# A nanobody against a Mangrovibacterium cyclase

The target was a cyclase from Mangrovibacterium, possibly a single domain of it, and the starting design was a nanobody.

Target sequence: MITTFIKHSVKDFASWKAVYDDFTPVAKGKGVVEEHVFRDPGSPDQVIVTHAFNTMKDATDFFNSGELKEAMENAGVSSAPEIWFGEELKPTGY

Starting design: QVQLVESGGGLVQPGRSLRLSCAASGYTLINQLMAWYRQAPGKQRELVASILSASNTDYADSVKGRFTISRDNGKNTVYLQMNSLKPEDTAVYYCNVPAEGYWGQGTQVTVSS

Computed backbone of the complex, before any changes:
């Protein structure tokens, strides 16, 4: 399973979160099977978002999609996103 | 300044092979998700193959078993080996770094008798 990580700042978390939540059905339709939202407890305008995919194809197409680009523009992201990818290696016993 | 430069395209007969290269300058490809897309005239651009590591690759169904994506980190270059080429593989092929939104200018592949 491939997990993508997006880190960025937001101007207003509540406004950003509303757009994020409205995007979830679109994300599911593009192959996202799990997502998490994290805030930096010392810098509450900093967020990290994860999206999990069963295939690298779905992860690749998601990040090149026009719908994602439009959603990020609409959400009030206030810094250039940092994006990276990882293969999820689950520990034994979960 | 980042550049992705594709090469290796050309005109070939069905059943032949080509190897595409994507060389990066101003950017280190190590540990980056890299992708090859293609776009035929009048069609939407489609994902062909992607690579995160030698053991983590993915392919469009239409090219599985015929195309192989690979990377040479020492040369900062990604390759697409295209075997058993068919007329439907005719397209401009682009390499891409999805995390950064970088795209090459494309290289034309034409498969025709």
């Amino acid at each position: 399973m491939i997990t993508t990580f997006i880190k960025h700042s937001v101007k207003d978390f509540a406004s950003w979160k509303a757009v994020y939540d409205d995007f979830t059905p679109v994300a599911k339709g593009k192959g996202v099977v799990e997502e998490h939202v994290f805030r930096d407890p010392g810098s509450p305008d900093q967020v990290i978002v994860t999206h999990a995919f069963n295939t690298m194809k779905d992860a690749t197409d998601f990040f090149n999609s026009g719908e994602l680009k439009e959603a990020m523009e609409n959400a009030g992201v206030s810094s250039a996103p940092e994006i990276w990818f990882g293969e999820e290696l689950k520990p034994t016993g979960y | 300044q980042v550049q992705l430069v594709e090469s290796g395209g050309g005109l070939v007969q069905p059943g032949r092979s080509l190897r595409l290269s994507c060389a990066a300058s101003g950017y280190t490809l190590i540990n980056q998700l890299m992708a090859w897309y293609r776009q035929a005239p009048g069609k939407q651009r489609e994902l062909v193959a992607s690579i995160l590591s030698a053991s983590n690759t993915d392919y469009a169904d239409s090219v599985k078993g015929r195309f192989t994506i690979s990377r040479d980190n020492g040369k900062n270059t990604v390759y697409l080996q295209m075997n058993s080429l068919k007329p439907e593989d005719t397209a401009v092929y682009y390499c891409n770094v999805p995390a950064e939104g970088y795209w090459g200018q494309g290289t034309q592949v034409t498969v025709s008798s």

Structures were modelled, and whether a replacement strengthened, weakened or preserved binding was decided by computation, not measurement. Numbering runs sequentially along each chain rather than by an antibody scheme. Residues belong to the binder unless labelled as the target's.

The nanobody sat across a helix and a neighbouring strand of the target. Leu33 in CDR1 and Leu52 in CDR2 lay against target Met56 and Phe85, while framework residues Tyr37 and Leu47 rested along the helix, Tyr37 hydrogen bonding to target Asp61 and Asn64. In CDR2, Asn56 bonded to target Glu87, and Asp58 to the backbone of target Met56 and Lys57. In CDR3, Asn96 bonded to target Asn64, and Ala99 met target Ile83 and Phe85. Each variant was made from, and compared with, the best design so far, called the incumbent.

(1) With leucine 33 changed to glycine and asparagine 96 to leucine, the binder was predicted to grip the target less well. Glycine had no side chain to cover target Met56 and Phe85, and leucine could not repeat the hydrogen bond from Asn96 to target Asn64. Either loss might have mattered, but the variant had no reliable placement from which to judge.

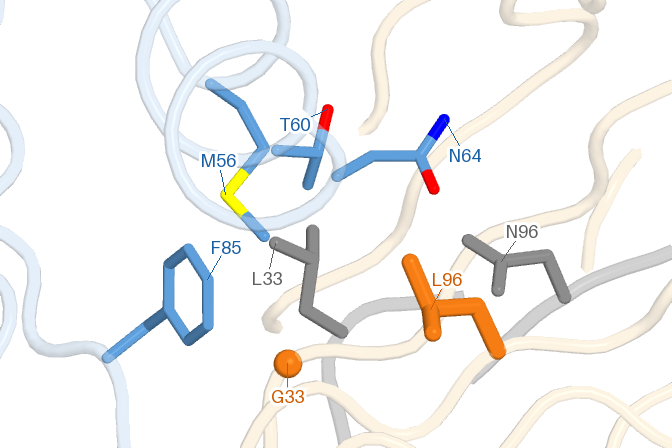
Leucine 33 to glycine and asparagine 96 to leucine near target Met56, Thr60, Asn64 and Phe85, with old side chains gray, new ones orange and target residues blue. Here and below, any dashes link polar atoms that lie close in one sampled model; only those that persist from model to model count as bonds in the text.

(2) For serine 50 to lysine with leucine 52 to phenylalanine, both in CDR2, the computed verdict was an impaired binder. Ser50 had only grazed target Met56, Lys57 and Thr60, and lysine would bring length and positive charge near that target lysine. Phenylalanine enlarged the group lying on target Met56 and Phe85. Crowding was plausible, though the binding geometry remained uncertain.

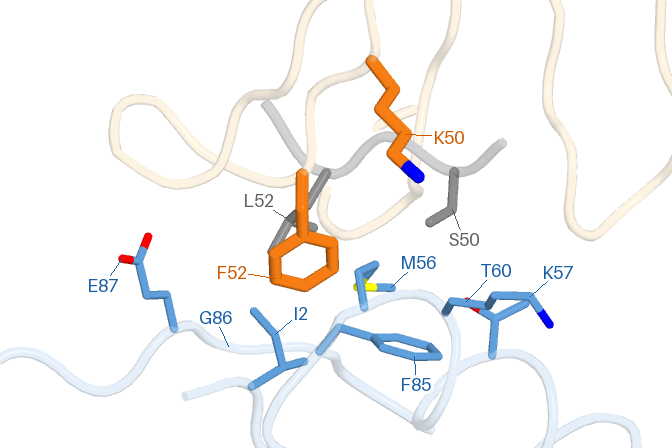
Serine 50 to lysine and leucine 52 to phenylalanine near target Met56, Lys57, Thr60 and Phe85.

(3) Serine 50 to glycine and alanine 99 to glycine were evaluated together, and the predicted effect was neutral. Gly99 gave up the packing on target Ile83 and Phe85 but formed a backbone hydrogen bond with target Phe63, and Pro98 settled against target Thr60. Gly50 merely brushed target Met56, and Tyr37, Leu52 and Asp58 each lost some contact. Gains and losses apparently balanced, and the starting design remained the incumbent.

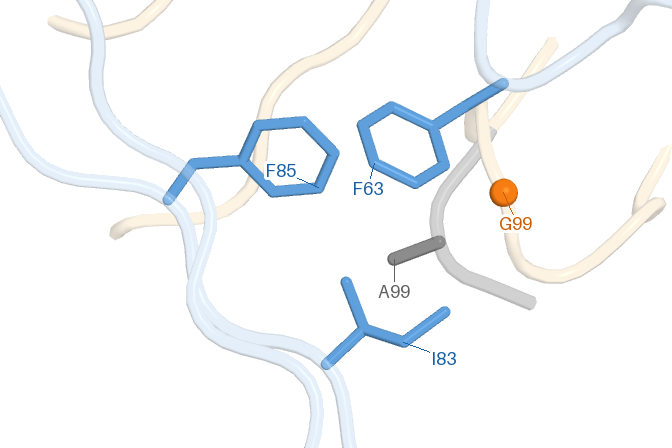
Alanine 99 to glycine beside target Phe63, Ile83 and Phe85.

(4) With serine 50 changed to lysine and asparagine 96 to leucine, the modelled grip was weaker. The pair put a long cation near target Lys57 and removed the amide that bonded to target Asn64. No trustworthy arrangement emerged, and neither replacement had been tested alone, so their shares of the loss were unknown.

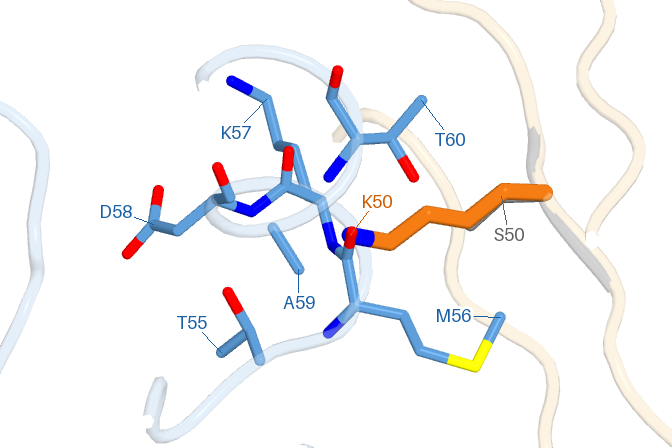
Serine 50 to lysine, laid onto the earlier design's pose, beside target Met56, Lys57 and Thr60.

(5) The variant carrying aspartate 58 to serine and asparagine 96 to threonine was computed to be a poorer binder. Both new side chains could form hydrogen bonds, but their shorter reach may have left the backbone of target Met56 and Lys57, and target Asn64, without partners. The model could not place the variant well enough to confirm this.

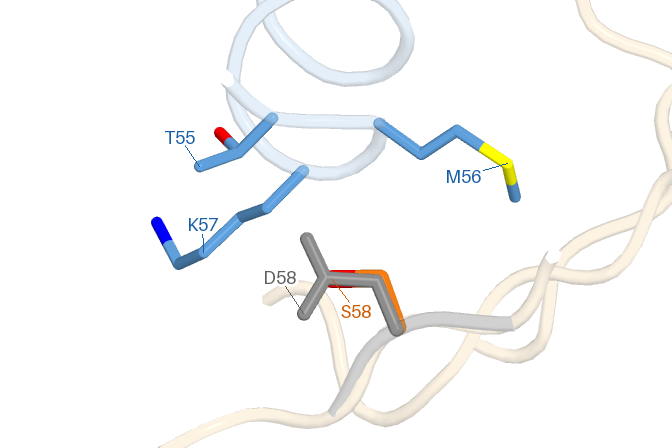
Aspartate 58 to serine, laid onto the earlier design's pose, near target Thr55, Met56 and Lys57.

(6) For serine 50 to asparagine with isoleucine 51 to serine, the computed call was neutral. Both original CDR2 residues had made only glancing contact around target Met56, so there may have been little to lose. The variant's position on the target was doubtful, however, and it was not carried forward.

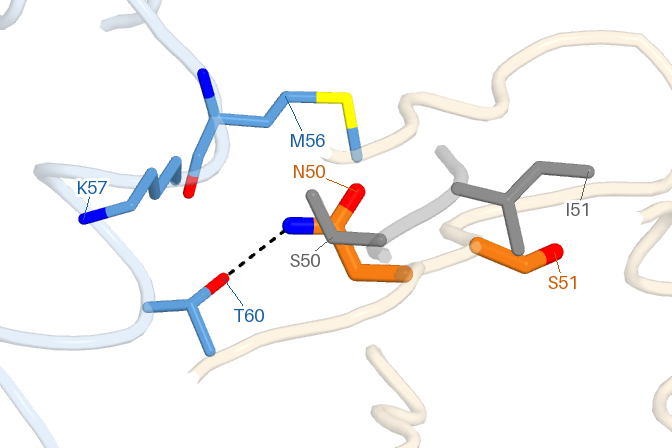
Serine 50 to asparagine and isoleucine 51 to serine near target Met56, Lys57 and Thr60.

(7) With leucine 52 changed to methionine and proline 98 to leucine, the binder was expected to hold the target less firmly. Methionine offered target Met56 and Phe85 a more flexible nonpolar partner, while removing proline could have loosened CDR3 where it skimmed target Thr60, Phe63 and Asn64. Lacking a dependable complex, the cost of flexibility remained a conjecture.

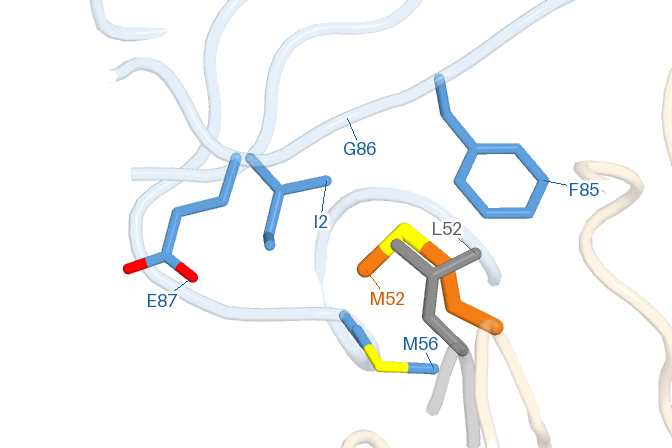
Leucine 52 to methionine near target Ile2, Met56, Phe85 and Glu87.

(8) Asparagine 56 to leucine with asparagine 96 to arginine gave a predicted verdict of impaired binding. Leucine might still have lain against target Met56 but could not hydrogen bond to target Glu87. Arginine was much longer than the amide it replaced opposite target Asn64. The new contacts could not be established.

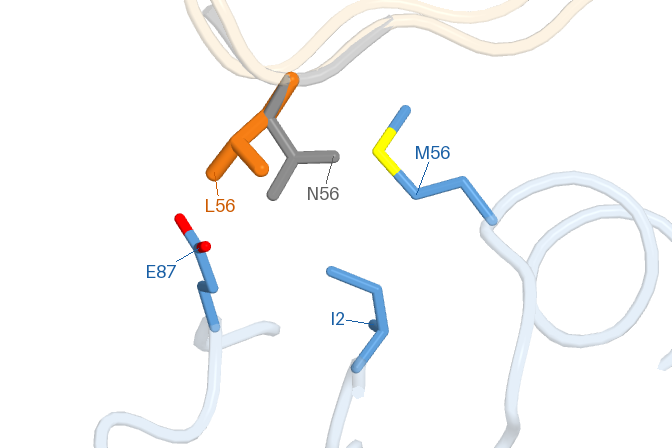
Asparagine 56 to leucine, laid onto the earlier design's pose, near target Ile2, Met56 and Glu87.

(9) Leucine 33 to isoleucine and glycine 101 to arginine were assessed as a pair, and the prediction was strongly favorable. Ile33 kept target Met56 and Phe85 and added target Thr60. In CDR3, where glycine had made no lasting contact, Arg101 lay against target Lys69, presumably through the aliphatic parts of these like-charged side chains. Asn31 and Gln32 in CDR1 gained hydrogen bonds to the backbone of target Phe85 and Ile83 respectively, and Ser50 gained one to target Thr60, although Tyr37 stopped packing against target Asn64. The binder seemed better seated overall, and this variant became the incumbent.

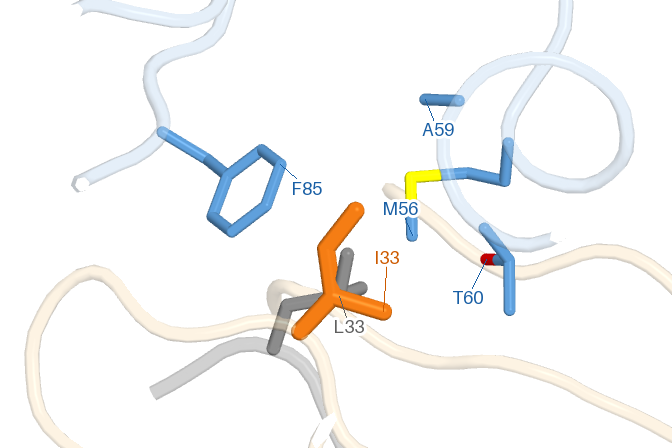
Leucine 33 to isoleucine among target Met56, Ala59, Thr60 and Phe85.

(10) With glutamine 32 changed to alanine and leucine 52 to isoleucine, the predicted grip was far weaker. Alanine lacked the amide with which glutamine could reach the backbone of target Ile83. Isoleucine, branching nearer the main chain, may have fitted target Met56, Phe85 and Gly86 less well than leucine. No convincing complex was available to distinguish these explanations.

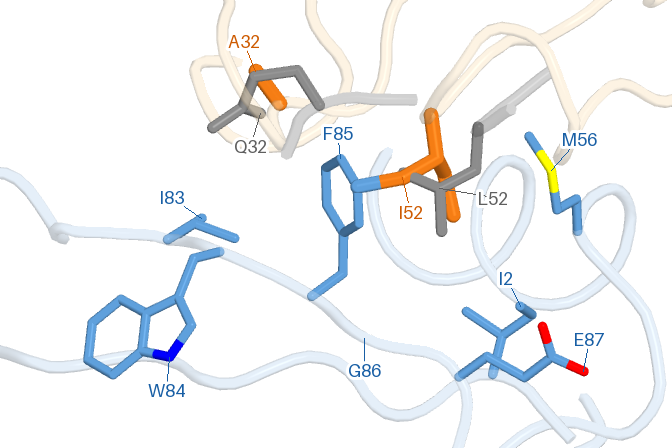
Glutamine 32 to alanine and leucine 52 to isoleucine near target Met56, Ile83, Phe85 and Gly86.

(11) For leucine 52 to phenylalanine with asparagine 96 to arginine, the computed verdict was a severely impaired binder. Both replacements added bulk at existing contacts, one over target Met56, Phe85 and Gly86 and the other at target Asn64. They may have held the surfaces apart, although the variant's placement was unresolved.

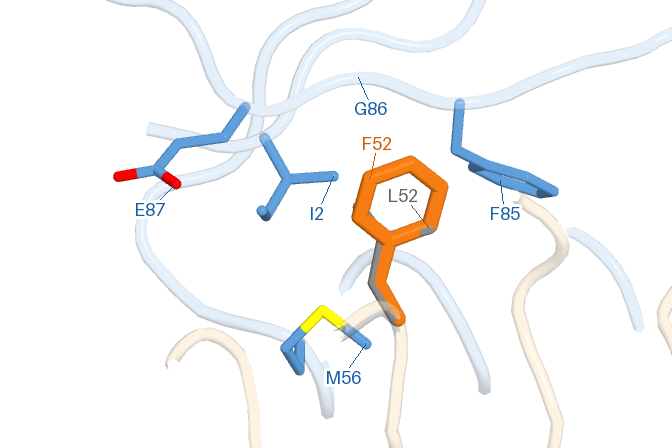
Leucine 52 to phenylalanine, laid onto the earlier design's pose, near target Met56, Phe85 and Gly86.

(12) The call on isoleucine 51 to leucine with asparagine 96 to serine was, by computation, strongly unfavorable. Ile51 had scarcely reached target Met56, whereas Asn96 bonded to target Asn64, so serine's short reach was the more obvious suspect. With no secure model of the complex, an effect of Leu51 on the shape of CDR2 could not be excluded.

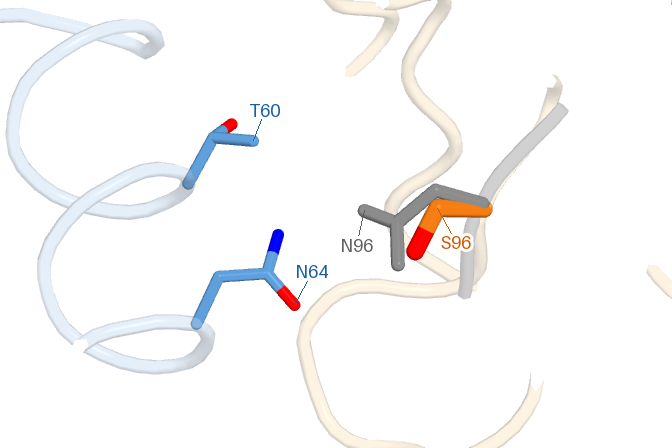
Asparagine 96 to serine, laid onto the earlier design's pose, near target Thr60 and Asn64.

(13) With threonine 57 changed to valine and asparagine 96 to tyrosine, the binder was predicted to grip less tightly. Val57, like threonine, only brushed target Met56. Tyr96 preserved the hydrogen bond to target Asn64 and packed against it too, and Asn31 added a bond to the backbone of target Phe85. However, Ile33 and Leu47 came away from target Thr60, and Tyr37 lost its bond to target Asp61. The ring may have kept a local contact while displacing its neighbours from the helix.

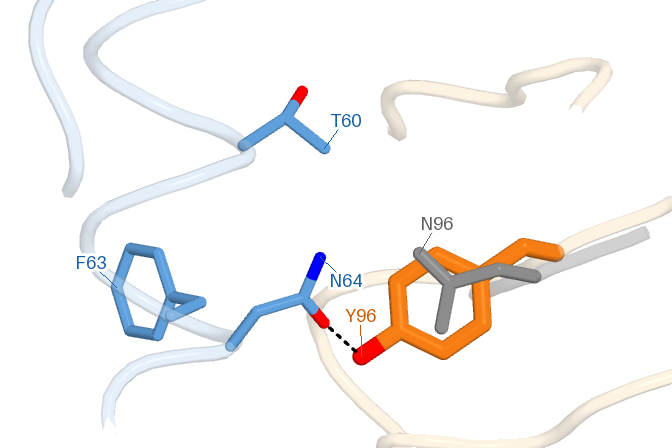
Asparagine 96 to tyrosine beside target Thr60, Phe63 and Asn64.

(14) Asparagine 31 to glycine with isoleucine 33 to leucine was computed to give a greatly impaired binder. Leu33 met the same target residues as isoleucine had, but Gly31 lost the backbone hydrogen bond to target Phe85. The bonds from Gln32 to target Ile83 and Ser50 to target Thr60 also vanished, as did contact between Leu52 and target Gly86. Since glycine retains its backbone groups, the loss suggested a shift in CDR1, which either replacement might have caused.

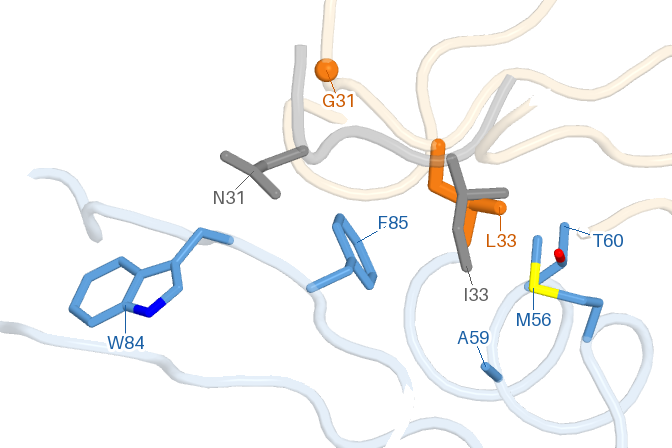
Asparagine 31 to glycine and isoleucine 33 to leucine near target Met56, Thr60, Trp84 and Phe85.

(15) Asparagine 31 to leucine and glutamine 32 to phenylalanine were evaluated together, with a strongly unfavorable prediction. The original polar pair had bonded to the backbone of target Phe85 and Ile83. Bulky nonpolar groups probably suited that stretch of exposed backbone poorly, though the model left open where the variant would sit.

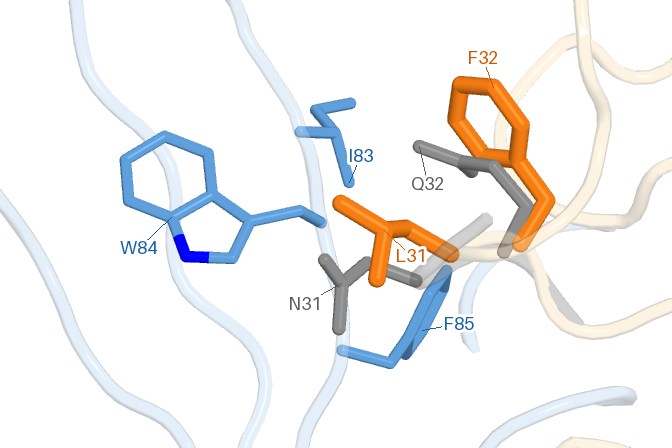
Asparagine 31 to leucine and glutamine 32 to phenylalanine, laid onto the earlier design's pose, near target Ile83, Trp84 and Phe85.

(16) With alanine 35 changed to glycine and serine 50 to tyrosine, the modelled grip was much weaker. Ala35 had lightly touched target Thr60, while Ser50 both packed against it and bonded to it. Tyrosine would carry its hydroxyl much farther out, on a ring that may not have fitted even with the alanine methyl gone. No reliable pose showed whether it did.

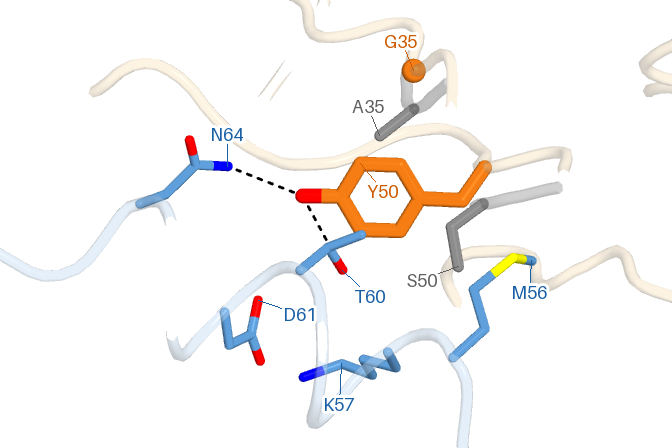
Alanine 35 to glycine and serine 50 to tyrosine near target Met56, Lys57, Thr60 and Asp61.

(17) For methionine 34 to leucine with aspartate 58 to histidine, the predicted verdict was an improved binder. Position 34 made no persistent target contact in either form. His58 traded aspartate's hydrogen bond to the backbone of target Lys57 for packing against that residue, and kept target Met56. Ile33 reached target Ala59, Asn56 met target Met56 and Pro98 met target Asn64, while Tyr37 lost target Thr60 and Asp61, and Asn56 ceased packing on target Glu87. The ring plausibly covered the start of the helix better, though Leu34 may have helped indirectly. Both replacements entered the incumbent.

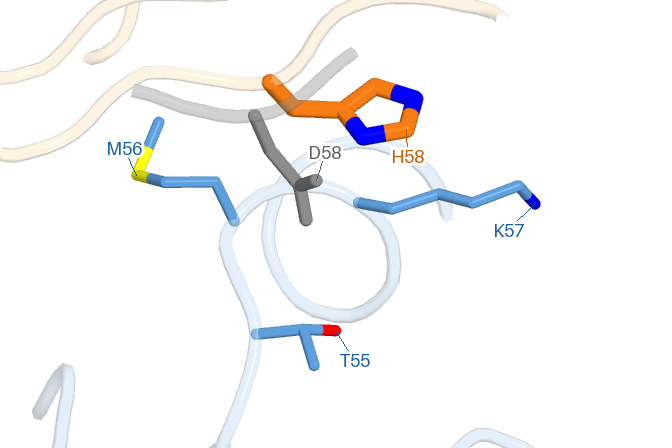
Aspartate 58 to histidine beside target Thr55, Met56 and Lys57.

(18) Histidine 58 to aspartate and arginine 101 to asparagine together drew a strongly unfavorable computed call. Asp58 touched target Met56 but no longer target Lys57. Arg101 had by now bonded to the backbone of target Phe63 as well as lying against target Lys69, whereas the shorter Asn101 only grazed target Asn64. New packing of Tyr37 and Pro98 on target Thr60 apparently did not make up for the contacts lost at both ends of the helix.

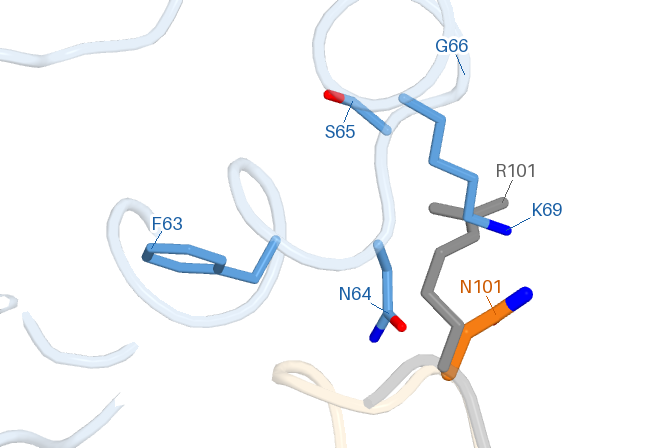
Arginine 101 to asparagine near target Phe63, Asn64, Ser65 and Lys69.

(19) With serine 55 changed to valine and glutamate 100 to tyrosine, the binder was predicted to grip better. Glu100 in CDR3 had hardly reached target Pro81, but Tyr100 packed against target Ile83 and bonded to its backbone, a setting suited to a residue with both polar and nonpolar parts. Val55 in CDR2 only brushed target Glu87, yet Leu52 and Asn56 now packed against that glutamate and Ser53 bonded to it. Either region could have supplied the gain, and both replacements were kept.

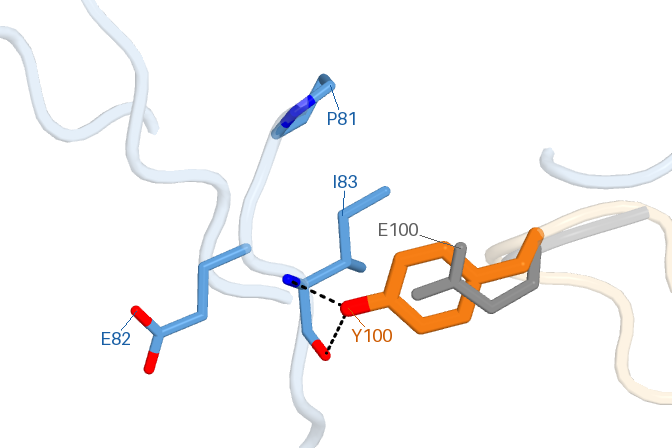
Glutamate 100 to tyrosine beside target Pro81, Glu82 and Ile83.

Variant 19 was the best design overall, with a confidently modelled interface and far better predicted binding than the start. It carried the new residues Ile33, Leu34, Val55, His58, Tyr100 and Arg101.

Final design: QVQLVESGGGLVQPGRSLRLSCAASGYTLINQILAWYRQAPGKQRELVASILSAVNTHYADSVKGRFTISRDNGKNTVYLQMNSLKPEDTAVYYCNVPAYRYWGQGTQVTVSS

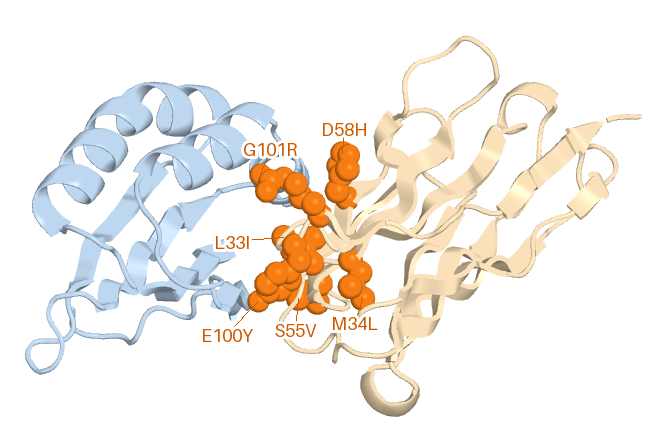
The final complex, with the target pale blue, the binder pale orange and side chains that differ from the start as orange spheres.

The predictions favored a nonpolar center over target Met56 and Phe85, supplied by Ile33 and Leu52. Along the target's strand they favored polar Asn31 and Gln32 bonding to the backbone, Ala99 and aromatic Tyr100 against target Ile83, and hydrogen bonds from Ser53 and Asn56 to target Glu87. Along the helix they favored the ring of His58 at target Met56 and Lys57, a small hydroxyl at position 50 and nonpolar Leu47 for target Thr60, and Tyr37 and the compact amide of Asn96 for target Asn64. At the far end, the long Arg101 reached target Lys69 and the backbone of target Phe63 and Ser65.

The predictions disfavored variants with large side chains at position 50, other nonpolar shapes at 52, any tested substitute for Asn96, loss of the polar residues at 31 and 32, or a shorter side chain at 101. Because replacements always came in pairs, these preferences described combinations more securely than single residues.